# Nanobody substitutions against a peptidase M23 domain-containing protein

The target is a peptidase M23 domain-containing protein from Microbacteriaceae: MGAAAQDATTAWAWPLTPPWRVLRGFEAPKTHYSAGHRGIDMPAQLADAIHSPTSSTVYFAGMVAGRPVLTLQSSDGLLLSFEPVKTTLAKGEPVARGEEVARVASGGHCDQRCVHFGVRREGEYVSPLLFFGGVPRAVLLPLD

Starting nanobody, numbered sequentially: EVQLVESGGGLVQAGGSLRLSCVASGITDPLYAMAWYRQPPGNERDWVATIIGNQIQYADSVKGRFTVSRDNAKNTLYLQMNSLEPEDTATYYCWDLLRQIWGQGTLVTVSS

Structure prediction before any mutation:
Amino acid sequence: MGAAAQDATTAWAWPLTPPWRVLRGFEAPKTHYSAGHRGIDMPAQLADAIHSPTSSTVYFAGMVAGRPVLTLQSSDGLLLSFEPVKTTLAKGEPVARGEEVARVASGGHCDQRCVHFGVRREGEYVSPLLFFGGVPRAVLLPLD
Amino acid sequence: EVQLVESGGGLVQAGGSLRLSCVASGITDPLYAMAWYRQPPGNERDWVATIIGNQIQYADSVKGRFTVSRDNAKNTLYLQMNSLEPEDTATYYCWDLLRQIWGQGTLVTVSS
Repeated sequence: MGAAAQDATTAWAWPLTPPWRVLRGFEAPKTHYSAGHRGIDMPAQLADAIHSPTSSTVYFAGMVAGRPVLTLQSSDGLLLSFEPVKTTLAKGEPVARGEEVARVASGGHCDQRCVHFGVRREGEYVSPLLFFGGVPRAVLLPLD
Repeated sequence: EVQLVESGGGLVQAGGSLRLSCVASGITDPLYAMAWYRQPPGNERDWVATIIGNQIQYADSVKGRFTVSRDNAKNTLYLQMNSLEPEDTATYYCWDLLRQIWGQGTLVTVSS
């Protein structure tokens, strides 16, 4: 039934204020040597607010290869990463769905034009778009 | 191979209506993350609307006039365009956000 399934998989809140635009979508690597795209790039400007898509705990906040990164862990164990973003939150802090958790920073391939949002499930990157439509997580579809 | 094919474009007078279709083939049940874009003559593609599952967002320039819908049984995305203005003249494209593929486009011309 839709109501019970949606209680378990409430659609994620979009991380930026509308409009909901995606500049570059998720691209699984086609070969071992191809990087693909490990998330989505959403248009954004420096200092735009980033909101948590779902209730989470801060998993990591810091610099990764010269890029400021925030990673949240959802209650069902997904890892949600944003870059380049700066935050005042520290590892272990709980955050609510829709709560401001970071602001867009400079750096990385997005540098002042976008923010990259990636999702890992059990160590594997999946398209973040799968979570915004209200589909139950227990029946998440394969990307292909 | 996965393909998106738009149709329903044509010539219409200002104030008129058109319904565009985007039919997906080569997949079973297209994913629900789709968008409409349009390219006015001599310009870049502009975002029109995005639909993800049952959530829809429109560009300000088309809110209240355009409506996105989907028929899962037909693997078809629709754009109902009402109260058309000459500024709506463009080639309209559908875009599959998950598969990163564009349709071929359908031309809409709105005469004054």

All structures and binding outcomes here are computed, not measured.

## Leu31Met and Tyr32Gly

If Leu31Met and Tyr32Gly are engineered into CDR1, the target is predicted to find the nanobody a looser partner. Leu31 has no steady contact, but Tyr32 rests against target Gly133 and Val135 and hydrogen-bonds to the Leu130 backbone. The variant cannot be placed reliably. Losing the ring is the likelier cause, though the substitutions are not separated. The starting design remains the template, meaning the best design so far.

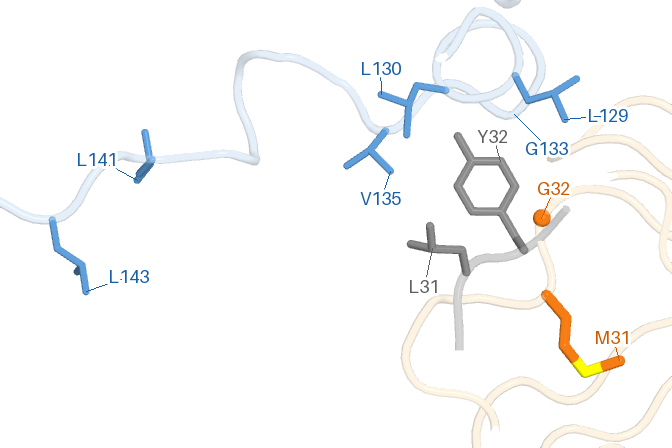
Leu31Met and Tyr32Gly near target Leu130, Gly133 and Val135, with old side chains gray, new ones orange and target residues blue. Only one of the repeated predictions is pictured each time, with dashes for its possible hydrogen bonds; only those that persist from model to model count as bonds in the text.

## Tyr32Phe and Leu98Tyr

Against the template, the variant with Tyr32Phe and Leu98Tyr wins on predicted affinity. Phe32 gives up the hydrogen bond but lies against target Leu129, Leu130, Gly134 and Val135, a nonpolar patch suited to a phenyl ring. In CDR3, Tyr98 keeps the leucine's contacts with target Leu129 and Leu130 and adds Ser127. Binder Pro30 also meets target Pro136. Either substitution could account for the gain, and both enter the template.

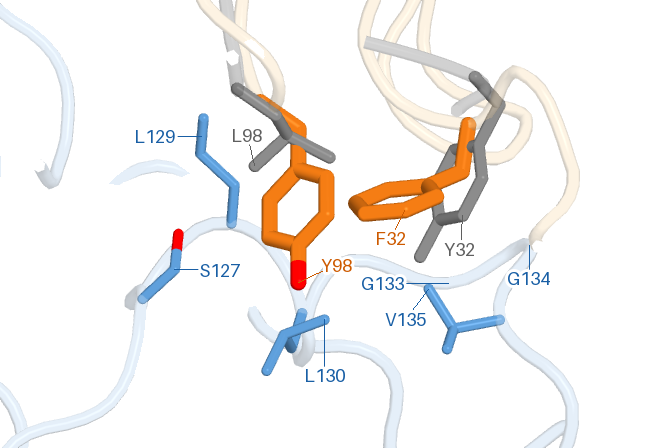
Tyr32Phe and Leu98Tyr beside target Ser127, Leu129, Leu130 and Val135.

## Asp29Ile

It seems that Asp29Ile, when placed in the template, is favorable to predicted binding. The CDR1 aspartate only grazes target Val139, whereas isoleucine packs against it. A branched hydrocarbon is probably a better neighbor for valine than a carboxylate, which prefers to stay in water. Ile29 is carried forward.

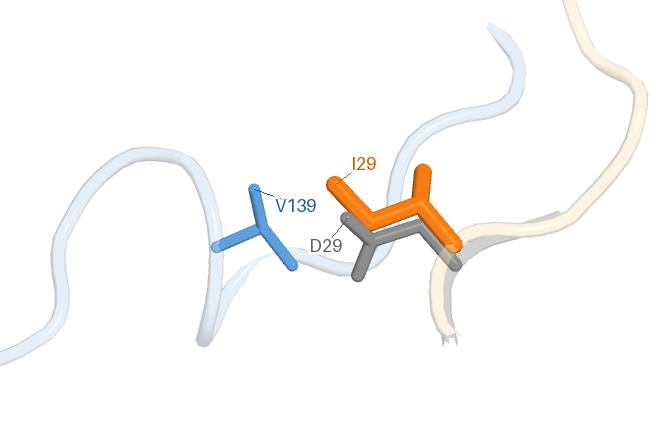
Asp29Ile next to target Val139.

## Thr50Ile and Gln57Tyr

The binder bearing Thr50Ile and Gln57Tyr is expected to engage the target far less tightly than the template does. In CDR2, Thr50 hydrogen-bonds to the backbone of target Trp20, while Gln57 leans on Pro18 and Trp20. The variant has no dependable pose. Isoleucine lacks threonine's hydroxyl and tyrosine may crowd the target loop, so either could be responsible. Neither is kept.

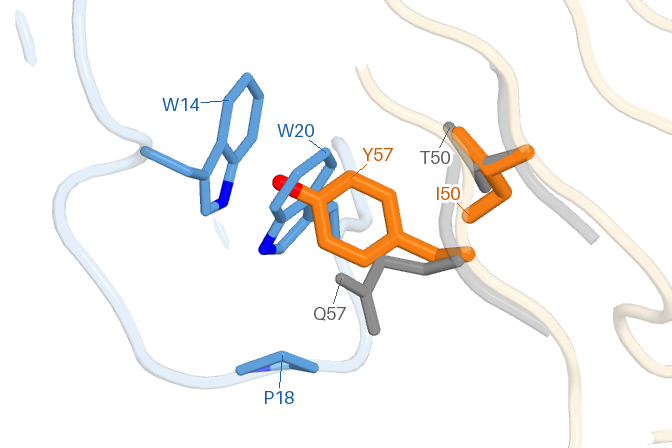
Thr50Ile and Gln57Tyr laid onto the earlier pose, with target Trp14, Pro18 and Trp20.

## Tyr98Leu

Modeling suggests that, upon Tyr98Leu, the binder loses a great deal of affinity. In the current template, Tyr98 touches target Ser127 and Leu130, and restoring leucine leaves no convincing binding mode. This isolates one half of the earlier pair and shows that tyrosine matters in this background, perhaps because its broad ring spans both residues. Tyr98 stays.

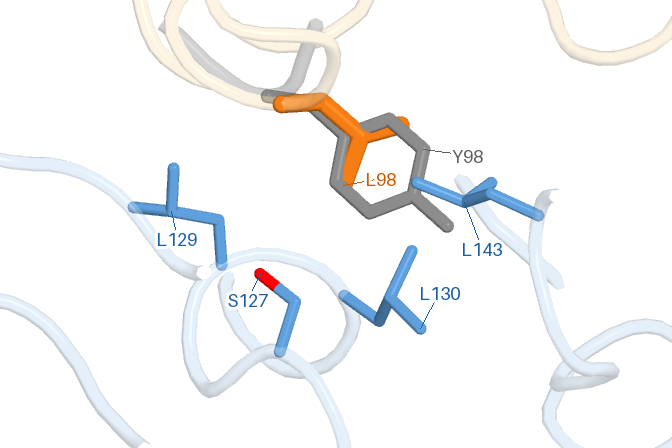
Tyr98Leu near target Ser127, Leu129 and Leu130.

## Gln100Glu

With Gln100Glu engineered into CDR3, the target is predicted to find the binder a looser partner. Gln100 both packs against target Gly25 and hydrogen-bonds to its backbone. Glutamate keeps a bond there but loses the packing. Since the shapes are so similar, the cost may come from pulling a charge partly out of water. The template is unchanged.

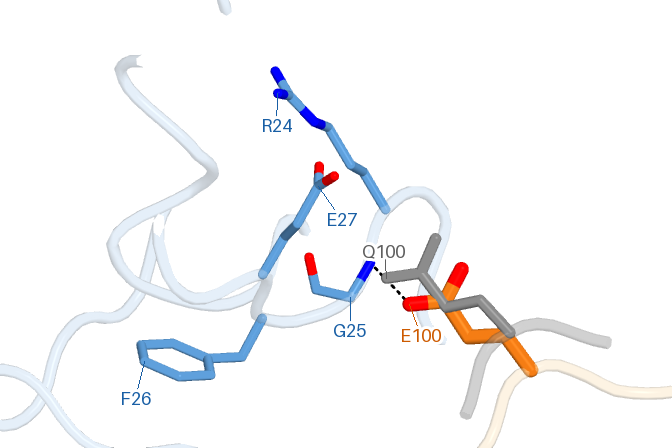
Gln100Glu beside target Arg24, Gly25, Phe26 and Glu27.

## Gln100Lys

Against the template, the Gln100Lys variant loses heavily on computed affinity. Lysine hydrogen-bonds to the backbone of target Phe26, abandoning glutamine's bond and packing at Gly25. With both charges faring worse, a neutral amide appears to suit this stretch of backbone, and Gln100 is retained.

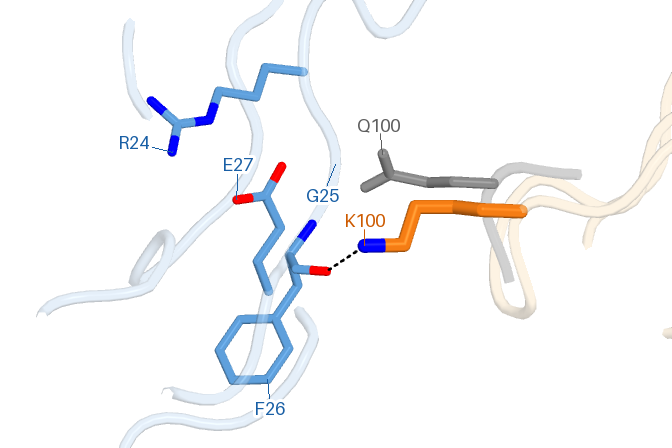
Gln100Lys beside target Arg24, Gly25, Phe26 and Glu27.

## Phe32Gly and Leu97Val

Placed together in the template, Phe32Gly and Leu97Val seem strongly unfavorable to modeled binding. Glycine removes the ring covering target Leu129, Leu130, Gly134 and Val135, while valine shortens the CDR3 side chain that reaches target Val22. No trustworthy pose emerges. Lost hydrophobic surface is a plausible cause, but the blame cannot be divided. Both are dropped.

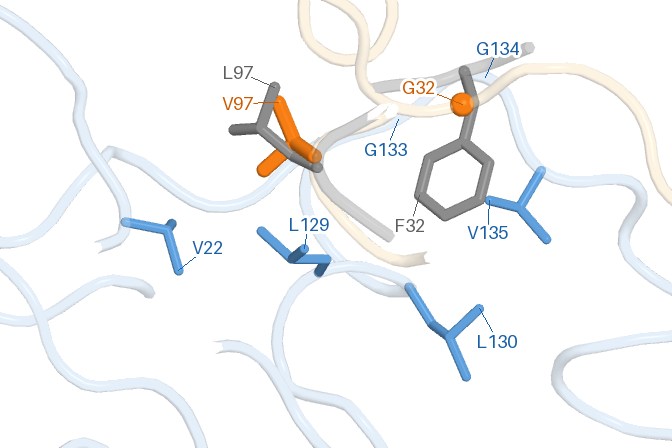
Phe32Gly and Leu97Val laid onto the earlier pose, with target Val22, Leu129, Leu130 and Val135.

## Tyr98Ile

The binder bearing Tyr98Ile is predicted to engage the target much less tightly than the template does. Without the ring against target Ser127 and Leu130, its placement becomes uncertain. Isoleucine thus fares like leucine, suggesting that hydrophobicity alone cannot replace tyrosine's reach, flat face or hydroxyl. The template keeps tyrosine.

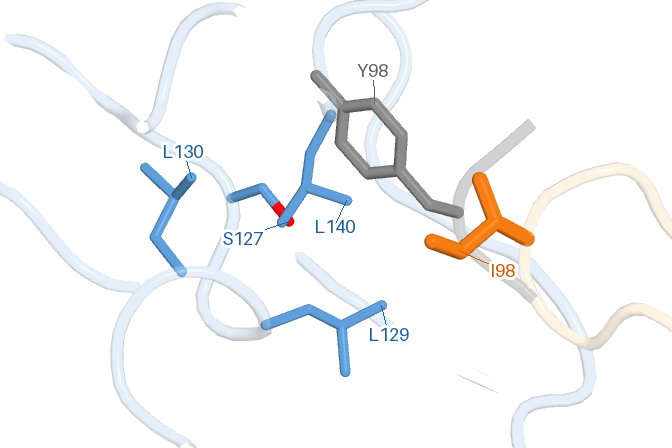
Tyr98Ile near target Ser127, Leu129 and Leu130.

## Gln57Lys and Tyr98Leu

Modeling suggests that, upon Gln57Lys and Tyr98Leu, affinity falls sharply. The template's Gln57 contacts target Pro18 and Trp20, and its Tyr98 contacts Ser127 and Leu130, but the variant yields no reliable complex for comparison. Tyr98Leu is already very damaging alone, so this says little about lysine at position 57. Neither is adopted.

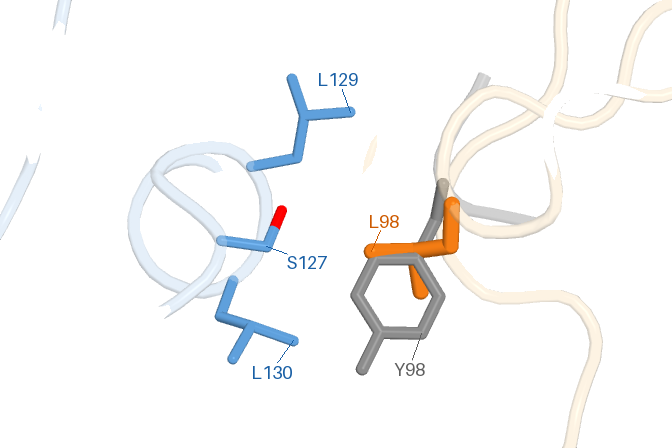
The Tyr98Leu substitution of this pair, with target Ser127, Leu129 and Leu130.

## Ile52Asn

If Ile52Asn is built into CDR2, the target is expected to find the binder a far looser partner. Ile52 nestles against target Trp14 and Phe132, and with asparagine the binder has no well-defined position. A polar amide probably makes a poor replacement for hydrocarbon against these aromatic rings. Ile52 remains.

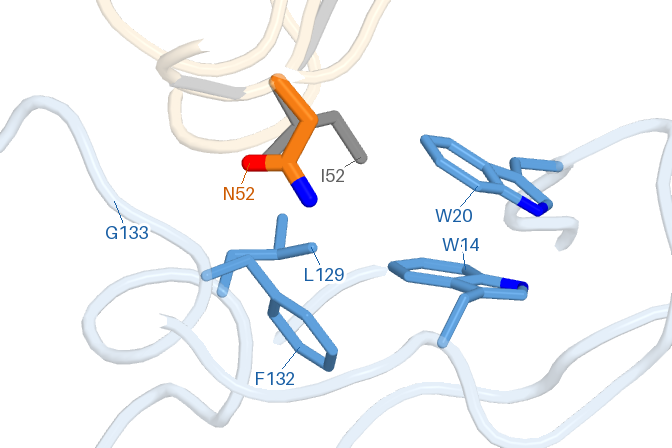
Ile52Asn laid onto the earlier pose, with target Trp14, Trp20 and Phe132.

## Gly53Tyr

Against the template, the Gly53Tyr variant loses on predicted affinity. Gly53 in CDR2 only brushes target residues Phe132 to Gly134. Tyrosine packs against Leu130, Phe132 and Gly133 and hydrogen-bonds to the Leu130 backbone.

However, the binder shifts, separating its Ile29, Pro30 and Phe32 from target Val139, Pro136 and Gly134, respectively. The local gain apparently fails to repay what CDR1 loses, and glycine stays.

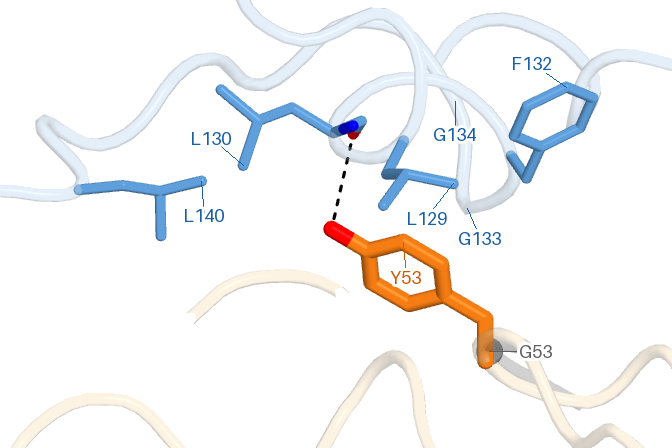
Gly53Tyr among target Leu130, Phe132, Gly133 and Gly134.

## Phe32Leu

It seems that Phe32Leu, when placed in the template, is unfavorable to computed binding. Leucine still touches target Leu129, Leu130 and Val135 but misses Gly134. Binder Ala33 and Tyr98 pick up target Leu129, yet Ile29 and Pro30 leave Val139 and Pro136, and Thr50 loses its bond to the Trp20 backbone. The larger ring may help seat the rest of CDR1. Phe32 is kept.

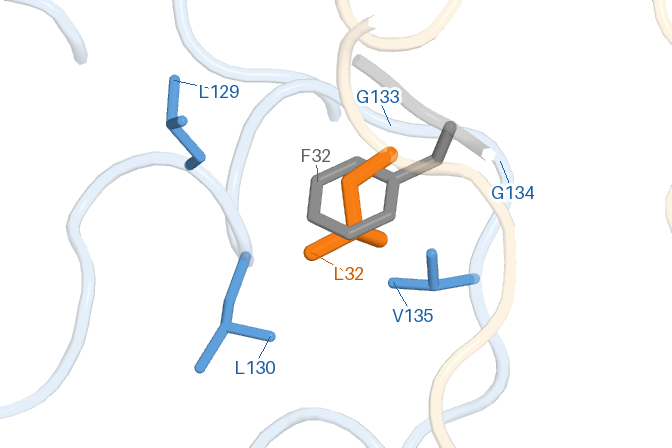
Phe32Leu beside target Leu129, Leu130, Gly134 and Val135.

## Leu97Ile

The binder bearing Leu97Ile is predicted to engage the target more tightly than the template does. Leucine contacts target Val22 alone, while isoleucine reaches Leu129 too. Binder Ala33, Gln57 and Gln100 also gain contact with target Leu129, Pro19 and Glu27, respectively.

Hydrogen bonds to the target backbone are lost, from Thr50 to Trp20 and from Gln55 to Trp12 and Phe132. Branching closer to the main chain seems to improve the nonpolar fit enough to outweigh them. Ile97 joins the template.

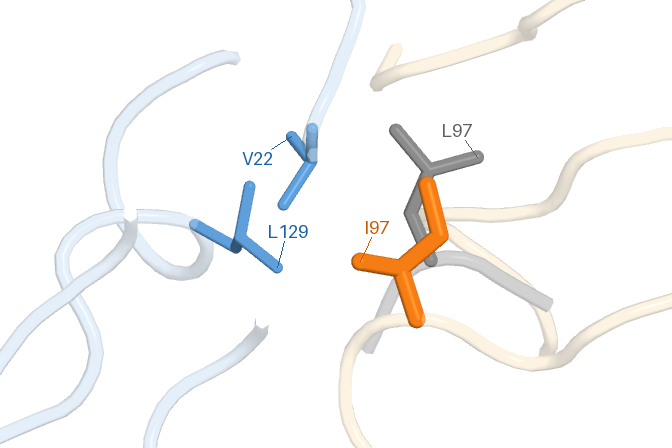
Leu97Ile with target Val22 and Leu129.

## Gln55Glu

Modeling suggests that, upon Gln55Glu, the binder gains affinity for the target. Both side chains at this CDR2 position rest on target Trp20, so the local contacts do not explain the result. Elsewhere, framework Tyr37 gains a hydrogen bond to target Arg21, which may contribute, while binder Gln57 lets go of Pro19. Glu55 is carried forward.

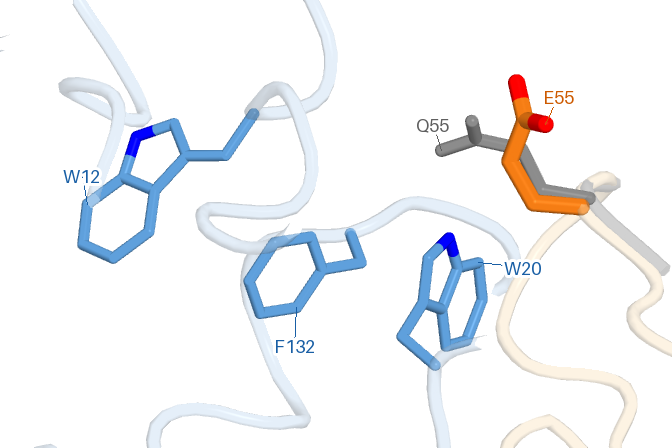
Gln55Glu near target Trp12, Trp20 and Phe132.

## The resulting design

The best design overall carries Asp29Ile, Tyr32Phe, Gln55Glu, Leu97Ile and Leu98Tyr, and its predicted binding is far better than that of the starting nanobody. Its interface is modeled with confidence.

Final sequence: EVQLVESGGGLVQAGGSLRLSCVASGITIPLFAMAWYRQPPGNERDWVATIIGNEIQYADSVKGRFTVSRDNAKNTLYLQMNSLEPEDTATYYCWDIYRQIWGQGTLVTVSS

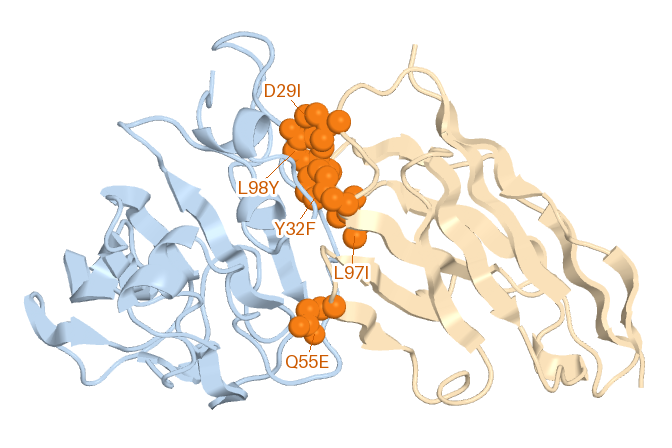
The whole final complex, with the target pale blue, the binder pale orange and side chains that differ from the start as orange spheres.

## What this target wants from a binder

The predictions favor close, largely nonpolar packing around the target's helical Leu129 and Leu130. Aromatic side chains do best at binder positions 32 and 98, with phenylalanine extending to target Gly134 and Val135 and tyrosine to Ser127. Isoleucine suits position 29 against target Val139, position 97 against Val22 and Leu129, and position 52, which ends up against Trp14, Trp20 and Leu129.

Among polar residues, the models prefer neutral Gln100 at the backbone of target Gly25, and Glu55 beside Trp20. Binder Gln57 also lies on Trp20, and framework Tyr37 and Trp47 meet target Arg21, though their individual contributions are untested.

The predictions argue against replacing the rings at 32 or 98 with smaller side chains, putting a polar residue at 52, charging position 100, or combining Thr50Ile with Gln57Tyr. They also favor keeping position 53 small, since a bulky residue there can make new contacts while pulling CDR1 away from its own.